Q: A tyrosine on a strand of the target, a Rieske domain-containing protein from Pseudomonadota, marks the site for this nanobody.

The target sequence is: MTEFKKVTTVEELSPGRCMTAVIDERYIAVFNVDGTFHALDGVCPHQGGLLGNGILNGCIVKCPEHGLRSDVATAAVPGGGLSVKKFAVRVEGSDVLVAMESATKEGQGHEHTNHQ

The starting nanobody is: QVQLVESGGGLVQTGGSLRLSCAASGRTYTIVIIGWFRQAPGKEREFVSSIQWLRGKTFYANSVKGRFTISRDNAKNTVYLQMNSLKAEDTAVYYCAALIRIYGRPPSAESYDYWGQGTQVTVSS

The two are predicted to dock like this:
């Protein structure tokens, strides 16, 4: 059963804004793109900055550490081979909720790596 | 919902060392970043150092880099500021502060949600 946990409210995270919070001992970044909420792993895949501390422009967040751009709707890094884990988001009343067990299969214990 | 209590301040000679503690209580599992700030008489409060609560990544103001070290003891919910090679200009009231949620902008002193009461550090020649 997927459990949704409250991370913020629609009043606290206005359109065009993003944030970082801690849920279940994990940094989570939440983004409000014109009233549509997206949630990603809060840690930038390149150098470990906090994506929710970045600058959101449309669907693109710029990481504050090194300026890496990520698409918050697709969880992809444009023009790169990197991606960020994405979590399901739901709005109930004014509460913005995140399903921590909704992350992509990248969070599973795969043994697909051949070397290193 | 988070309480912060600083300790470890005092009087020390130039070149000496002090270790400040910031004990966090309450809903500490929500903390994103703990920061240290200081304020000397007649000056504005300035950033000293910060640490990401979960990952331990640290940041330092240029004026203290190489002399001060911030660390966290996970079991005690306590952040430390080890201050070495102290100078007269380090004299100030030192405050710890907690960020629970960071909304899109680089954090500044005005962004921090909870503050301790401060502890005085005096460096005498």
């Amino acid at each position: 059963m997927t459990e949704f946990k409250k991370v913020t409210t629609v009043e606290e995270l206005s359109p065009g804004r993003c944030m970082t919070a801690v849920i279940d001992e994990r940094y989570i970044a939440v983004f409000n793109v014109d009233g549509t909420f997206h949630a990603l792993d809060g840690v930038c895949p390149h150098q470990g900055g906090l994506l929710g501390n970045g600058i959101l422009n449309g669907c693109i967040v710029k990481c504050p550490e090194h300026g890496l751009r990520s698409d918050v709707a697709t969880a992809a890094v444009p023009g790169g081979g990197l991606s960020v884990k994405k979590f399901a988001v739901r709005v109930e009343g004014s509460d913005v909720l995140v399903a921590m067990e909704s992350a992509t299969k990248e969070g599973q214990g795969h043994e697909h790596t051949n070397h290193q | 919902q988070v309480q912060l209590v600083e300790s470890g301040g005092g009087l020390v000679q130039t070149g000496g060392s002090l270790r400040l503690s910031c004990a966090a209580s309450g809903r500490t599992y929500t903390i994103v970043i703990i920061g240290w700030f200081r304020q000397a008489p007649g000056k504005e409060r300035e950033f000293v150092s910060s640490i990401q609560w979960l990952r331990g990544k640290t940041f330092y103001a240029n004026s203290v880099k190489g002399r001060f070290t911030i660390s966290r003891d996970n079991a005690k919910n306590t952040v430390y500021l080890q201050m070495n090679s102290l100078k007269a200009e380090d004299t100030a009231v030192y405050y710890c502060a907690a960020l629970i949620r960071i909304y899109g902008r680089p954090p500044s002193a005005e962004s921090y949600d909870y503050w301790g009461q401060g502890t005085q550090v005096t460096v005498s020649s």

How do they meet?

A: That tyrosine, the target's Y27, is met by the binder's CDR1 and CDR2 loops, while CDR3 lies by target E12 and the strand carrying M19 and T20. All structures and mutation effects here are computational predictions, not measurements. Numbering runs sequentially along each chain, not by an antibody scheme. Each variant is compared with the reference, the best design so far.

Q: What do the binder mutations L54→Q in CDR2 and R101→S in CDR3 do?

A: Predicted binding is greatly reduced. In the reference, L54 rests against target V22, E25, R26 and Y27, while R101 forms a salt bridge with target E12, hydrogen-bonds to the V7 backbone and lies on M19. The variant has no reliable docked structure. Losing either the hydrophobic surface or the charge could be responsible.

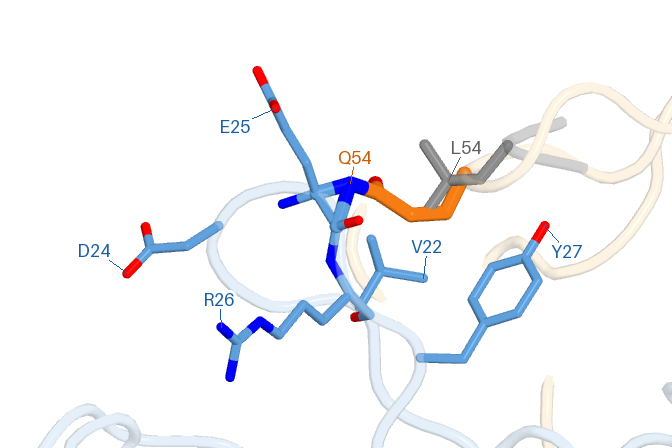
L54→Q beside target V22, E25, R26 and Y27, with the old side chain gray, the new one orange and target residues blue. The close-ups each come from a single predicted structure, whose polar contacts are dashed; the description keeps to bonds found in a majority of the models.

Q: How about I31→M in CDR1, with R101→Y and I102→F?

A: These are predicted to be harmful. I31 only grazes target V22, but I102 pairs its backbone with target T20 and leans on N53. Tyrosine cannot reproduce R101's salt bridge, and phenylalanine adds bulk next door. With the variant's placement uncertain, both explanations are tentative.

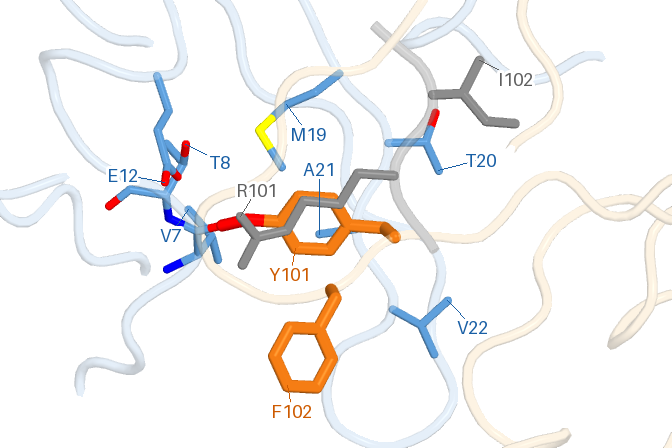
R101→Y and I102→F near target E12, M19 and T20.

Q: And R101→H, G104→S and P106→S, all in CDR3?

A: The set is expected to reduce affinity, and yields no dependable complex. Histidine is shorter than arginine and mostly uncharged. G104 makes backbone hydrogen bonds with target C18 and G52, an arrangement that may need glycine's small size. P106 only brushes target N53.

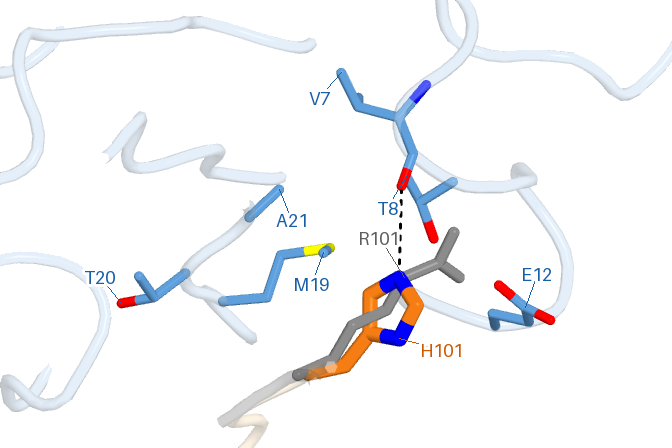
R101→H near target V7, E12 and M19.

Q: What happens with K57→H and G104→N?

A: The pair is predicted to be deleterious. K57, in CDR2, forms a salt bridge with target E65 that histidine would probably weaken, and asparagine could crowd the backbone pairing at 104. The new contacts cannot be read with confidence.

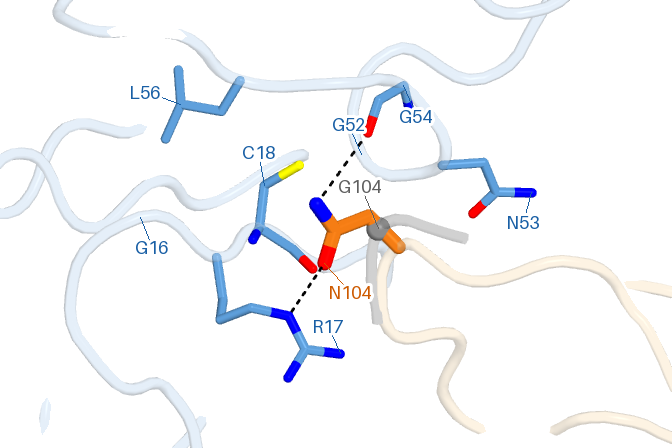
G104→N near target R17, C18 and G52.

Q: What about Y29→H alone, in CDR1?

A: Predicted binding is unchanged. Either ring only skims target V22, so this peripheral position appears to contribute little.

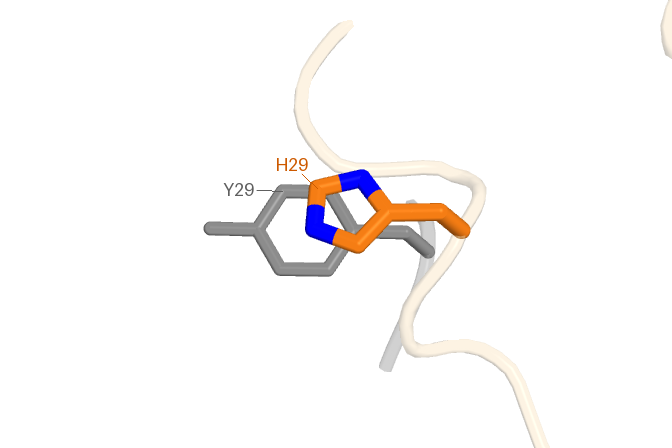
Y29→H, with no target residue close enough to draw.

Q: How do L54→S, F59→M and R105→Q fare?

A: They are predicted to be very harmful, leaving no well-defined complex. Serine is too small to cover the target surface under L54, a plausible cause. However, F59 also lies against target E65, and R105 lightly touches target N53 and G54, so the loss may be shared.

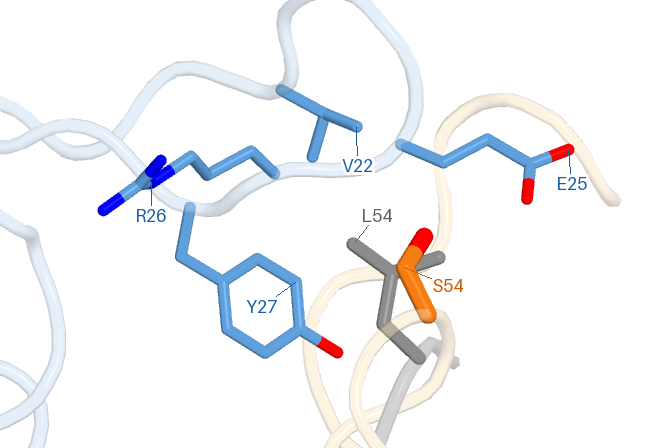
L54→S beside target V22, E25, R26 and Y27.

Q: What about Q52→L in CDR2 with I102→L in CDR3?

A: Predicted binding is improved, and this variant becomes the reference. Binder residue 52 still sits against target L50, now leucine on leucine, which plausibly suits that nonpolar spot better than an amide. L102 keeps the backbone pairing with target T20 and the contact with N53, while F59 eases away from target E65. Neither mutation can be credited separately.

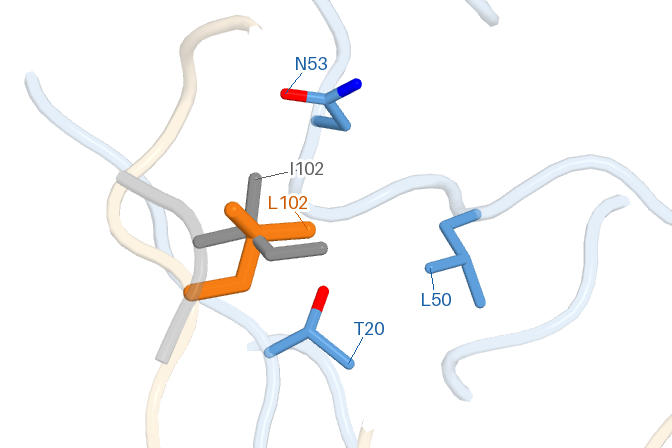
I102→L among target T20, L50 and N53.

Q: And L102→P?

A: This single mutation is expected to reduce affinity sharply. No trustworthy complex emerges, but the chemistry suggests a reason. Proline lacks a backbone NH and restricts the chain's shape, so it probably disrupts the pairing with target T20 that isoleucine and leucine both support.

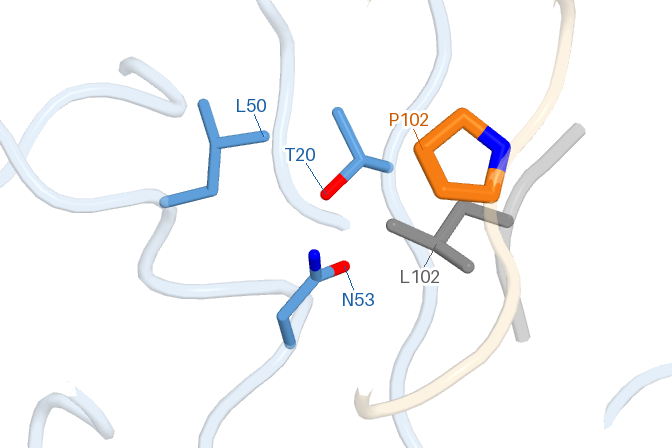
L102→P among target T20, L50 and N53.

Q: What comes of Y29→H, R55→Y and P106→I?

A: Together they are predicted to be neutral, so the reference stays. In CDR2, Y55 covers target Y27 and V43 as arginine does and also reaches G48, with no net benefit. H29 remains peripheral, and neither residue at 106 holds a lasting contact with the target.

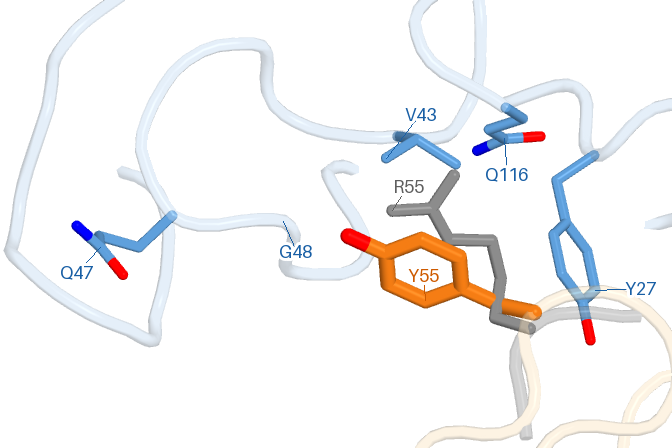
R55→Y near target Y27, V43 and G48.

Q: How about W53→R and Y103→T?

A: Predicted binding is severely reduced. The reference's Y103 hydrogen-bonds to target T8 and E12 and nestles against L13 and M19, a span threonine is unlikely to match. W53 bonds to target Y27 through its backbone, which its side chain may help position. The variant docks too uncertainly to separate these effects.

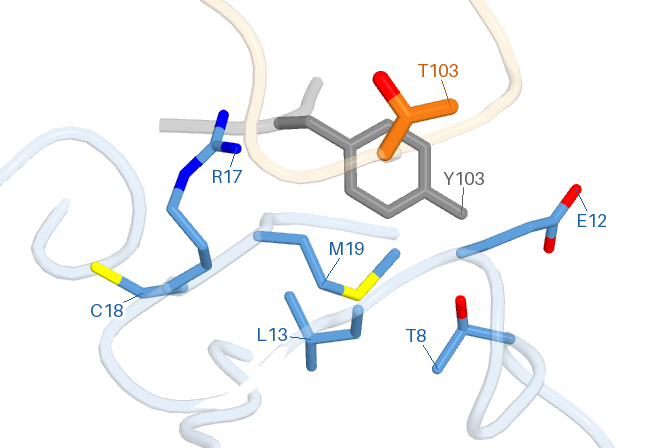
Y103→T, overlaid on the earlier design's pose, near target T8, E12, L13 and M19.

Q: What if Y29→H and R55→Y come with P107→D?

A: This combination is predicted to be beneficial, and all three mutations pass into the reference. Y55 lies on target Y27 and V43, H29 still skims V22, and CDR3 position 107 stays clear of the target before and after. The contacts do not explain the gain. Since the same two mutations are neutral alongside P106→I, the difference may lie in how these prolines and their replacements shape the loop.

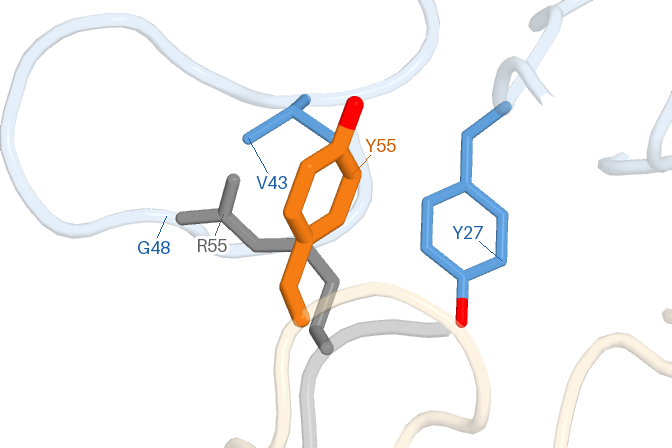
R55→Y near target Y27, V43 and G48.

Q: What do T30→S and L54→P do?

A: They are predicted to be strongly deleterious, with no convincing docked arrangement. T30 hardly meets target V22, making position 54 the likelier cause. Proline would give up leucine's reach and could disturb its backbone hydrogen bond to target Y27.

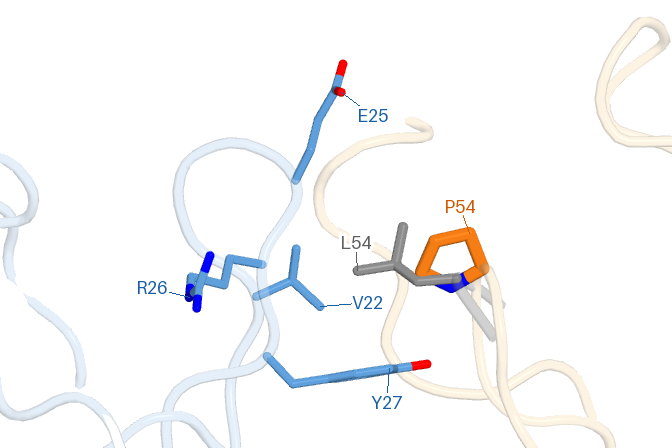
L54→P, overlaid on the earlier design's pose, beside target V22, E25, R26 and Y27.

Q: And L99→I, in CDR3?

A: It is expected to enhance affinity, and joins the reference. Neither side chain consistently touches the target, so contacts offer no explanation. Isoleucine branches close to the backbone and might steady an extended loop shape, but that is conjecture.

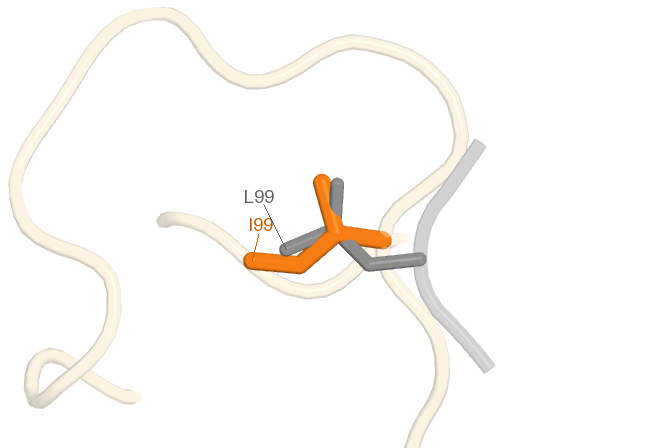
L99→I, with no target residue close enough to draw.

Q: What about F59→I, I100→P and Y103→E?

A: Predicted binding is heavily reduced. E103 gains a salt bridge with target R17 but abandons tyrosine's contacts with T8, E12, L13 and M19. It also brings negative charge to the region of target E12. I59 loses a faint contact with target E65, and P100 no longer brushes T20 and A21. The new salt bridge apparently cannot offset these changes.

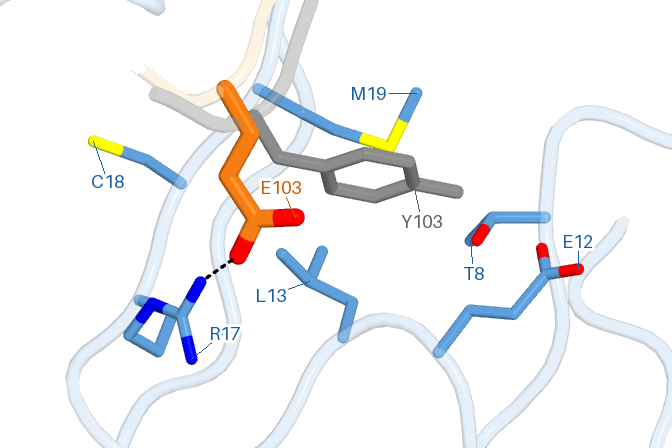
Y103→E near target E12, R17 and M19.

Q: How do I33→Y, I100→Y and P106→E turn out?

A: They are predicted to be harmful. Y33 trades a light touch on target L50 for one on N53, Y100 still grazes T20 and A21, and E106 drifts off N53. More telling, binder V32 and W53 lose their backbone hydrogen bonds to target Y27, and V32 no longer rests on it. Binder L52 and Y55 make new contacts there instead. The larger rings may push the loops out of position.

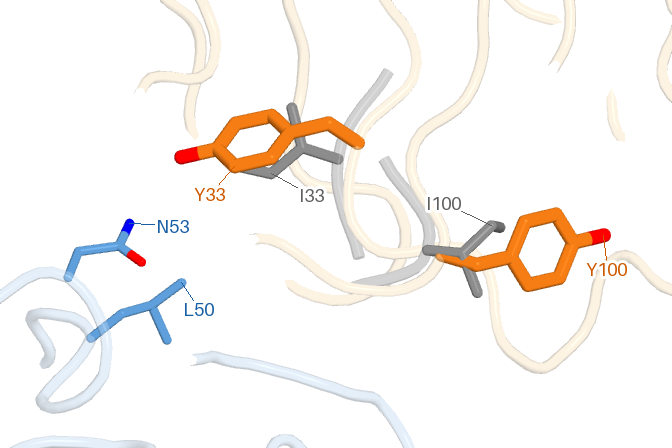
I100→Y and I33→Y near target L50 and N53.

Q: What happens with K57→H, R101→L and Y103→R?

A: A large reduction in affinity is expected. H57 loses the salt bridge to target E65 and only skirts Q47 and G48. L101 keeps contact with target M19 but loses the bonds to E12 and V7. R103 touches M19 and hydrogen-bonds to the E12 backbone, giving up T8 and L13. Added contacts from binder V32 to target V22, and from L102 to T20, do not compensate.

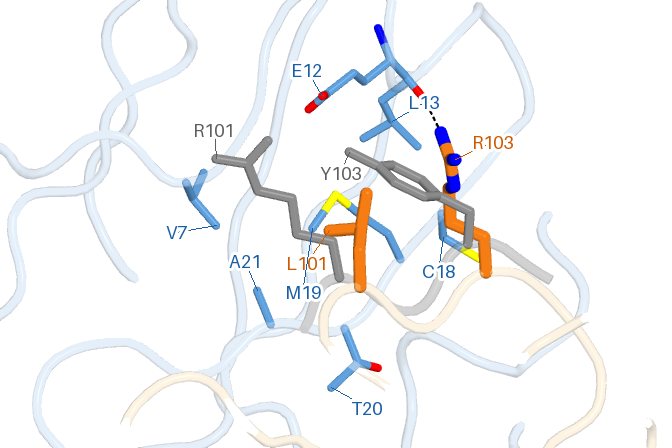
Y103→R and R101→L near target V7, E12 and M19.

Q: And Y55→L, R101→K and Y103→R?

A: These are predicted to be harmless, though no better than the reference, which stays. L55 still covers target Y27 and V43. K101 loses the V7 hydrogen bond but keeps the E12 salt bridge and M19 contact, and is free of arginine's close approach to the positive target K6. R103 and L102 behave as in the previous variant. The contrast suggests that the lost salt bridges at 57 and 101, rather than R103, account for that variant's decline.

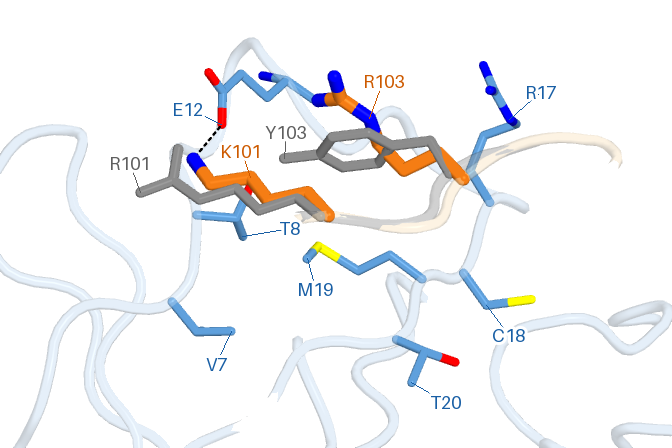
Y103→R and R101→K near target T8, E12 and M19.

Q: What about Y55→W, R101→H and L102→F?

A: They are predicted to be highly deleterious. W55 spreads onto target G49 and L50 and gains a backbone hydrogen bond to Y27, while F102 adds contacts with T20, L50 and N53. Yet H101 replaces the salt bridge to target E12 with a hydrogen bond, and binder V32 and W53 lose their backbone bonds to Y27. The extra surface seems to come at the cost of more valuable interactions.

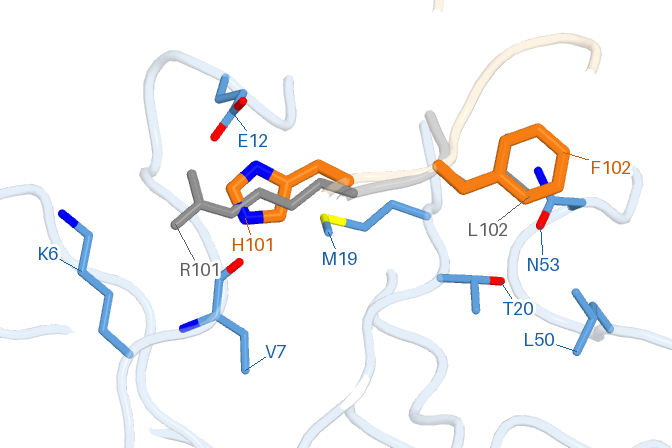
R101→H and L102→F near target E12, M19, T20 and L50.

Q: Which design is best overall?

A: The reference carrying Y29→H, Q52→L, R55→Y, L99→I, I102→L and P107→D. Its predicted binding is greatly improved over the start, although the modelled interface is only moderately confident.

Its sequence is: QVQLVESGGGLVQTGGSLRLSCAASGRTHTIVIIGWFRQAPGKEREFVSSILWLYGKTFYANSVKGRFTISRDNAKNTVYLQMNSLKAEDTAVYYCAAIIRLYGRPDSAESYDYWGQGTQVTVSS

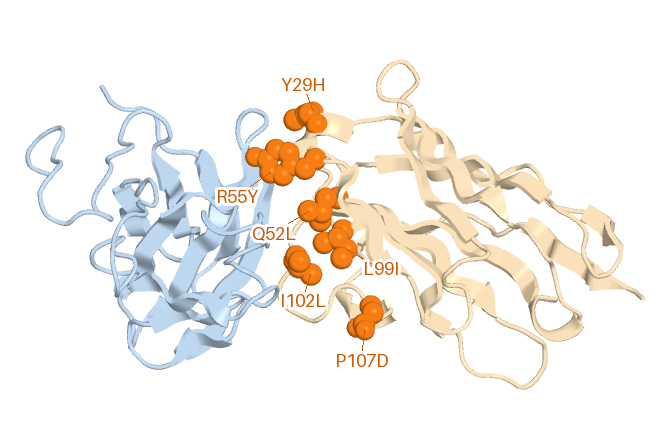
The final complex, with the target pale blue, the binder pale orange and side chains that differ from the start as orange spheres.

Q: What does this target want from a binder?

A: Around target Y27, the predictions favor intact backbone hydrogen bonds from binder V32, W53 and L54. They favor leucine at 54, leucine at 52 against target L50, and a side chain at 55 that covers Y27 and V43, as arginine, tyrosine and leucine all do.

They also favor long, positive side chains facing the target's glutamates: lysine at 57 for E65, and arginine or lysine at 101 for E12. Position 102 suits leucine or isoleucine, with its backbone paired to T20. Position 103 suits tyrosine reaching across M19, with arginine tolerated in one combination, and 104 is safest as glycine. Gains can also involve residues outside the contact surface, as with I99 and possibly D107.

The predictions argue against proline at 102 and, less directly because other mutations accompany them, against proline or small polar residues at 54, threonine or glutamate at 103, loss of the positive charges, and added bulk that displaces the backbone from target Y27.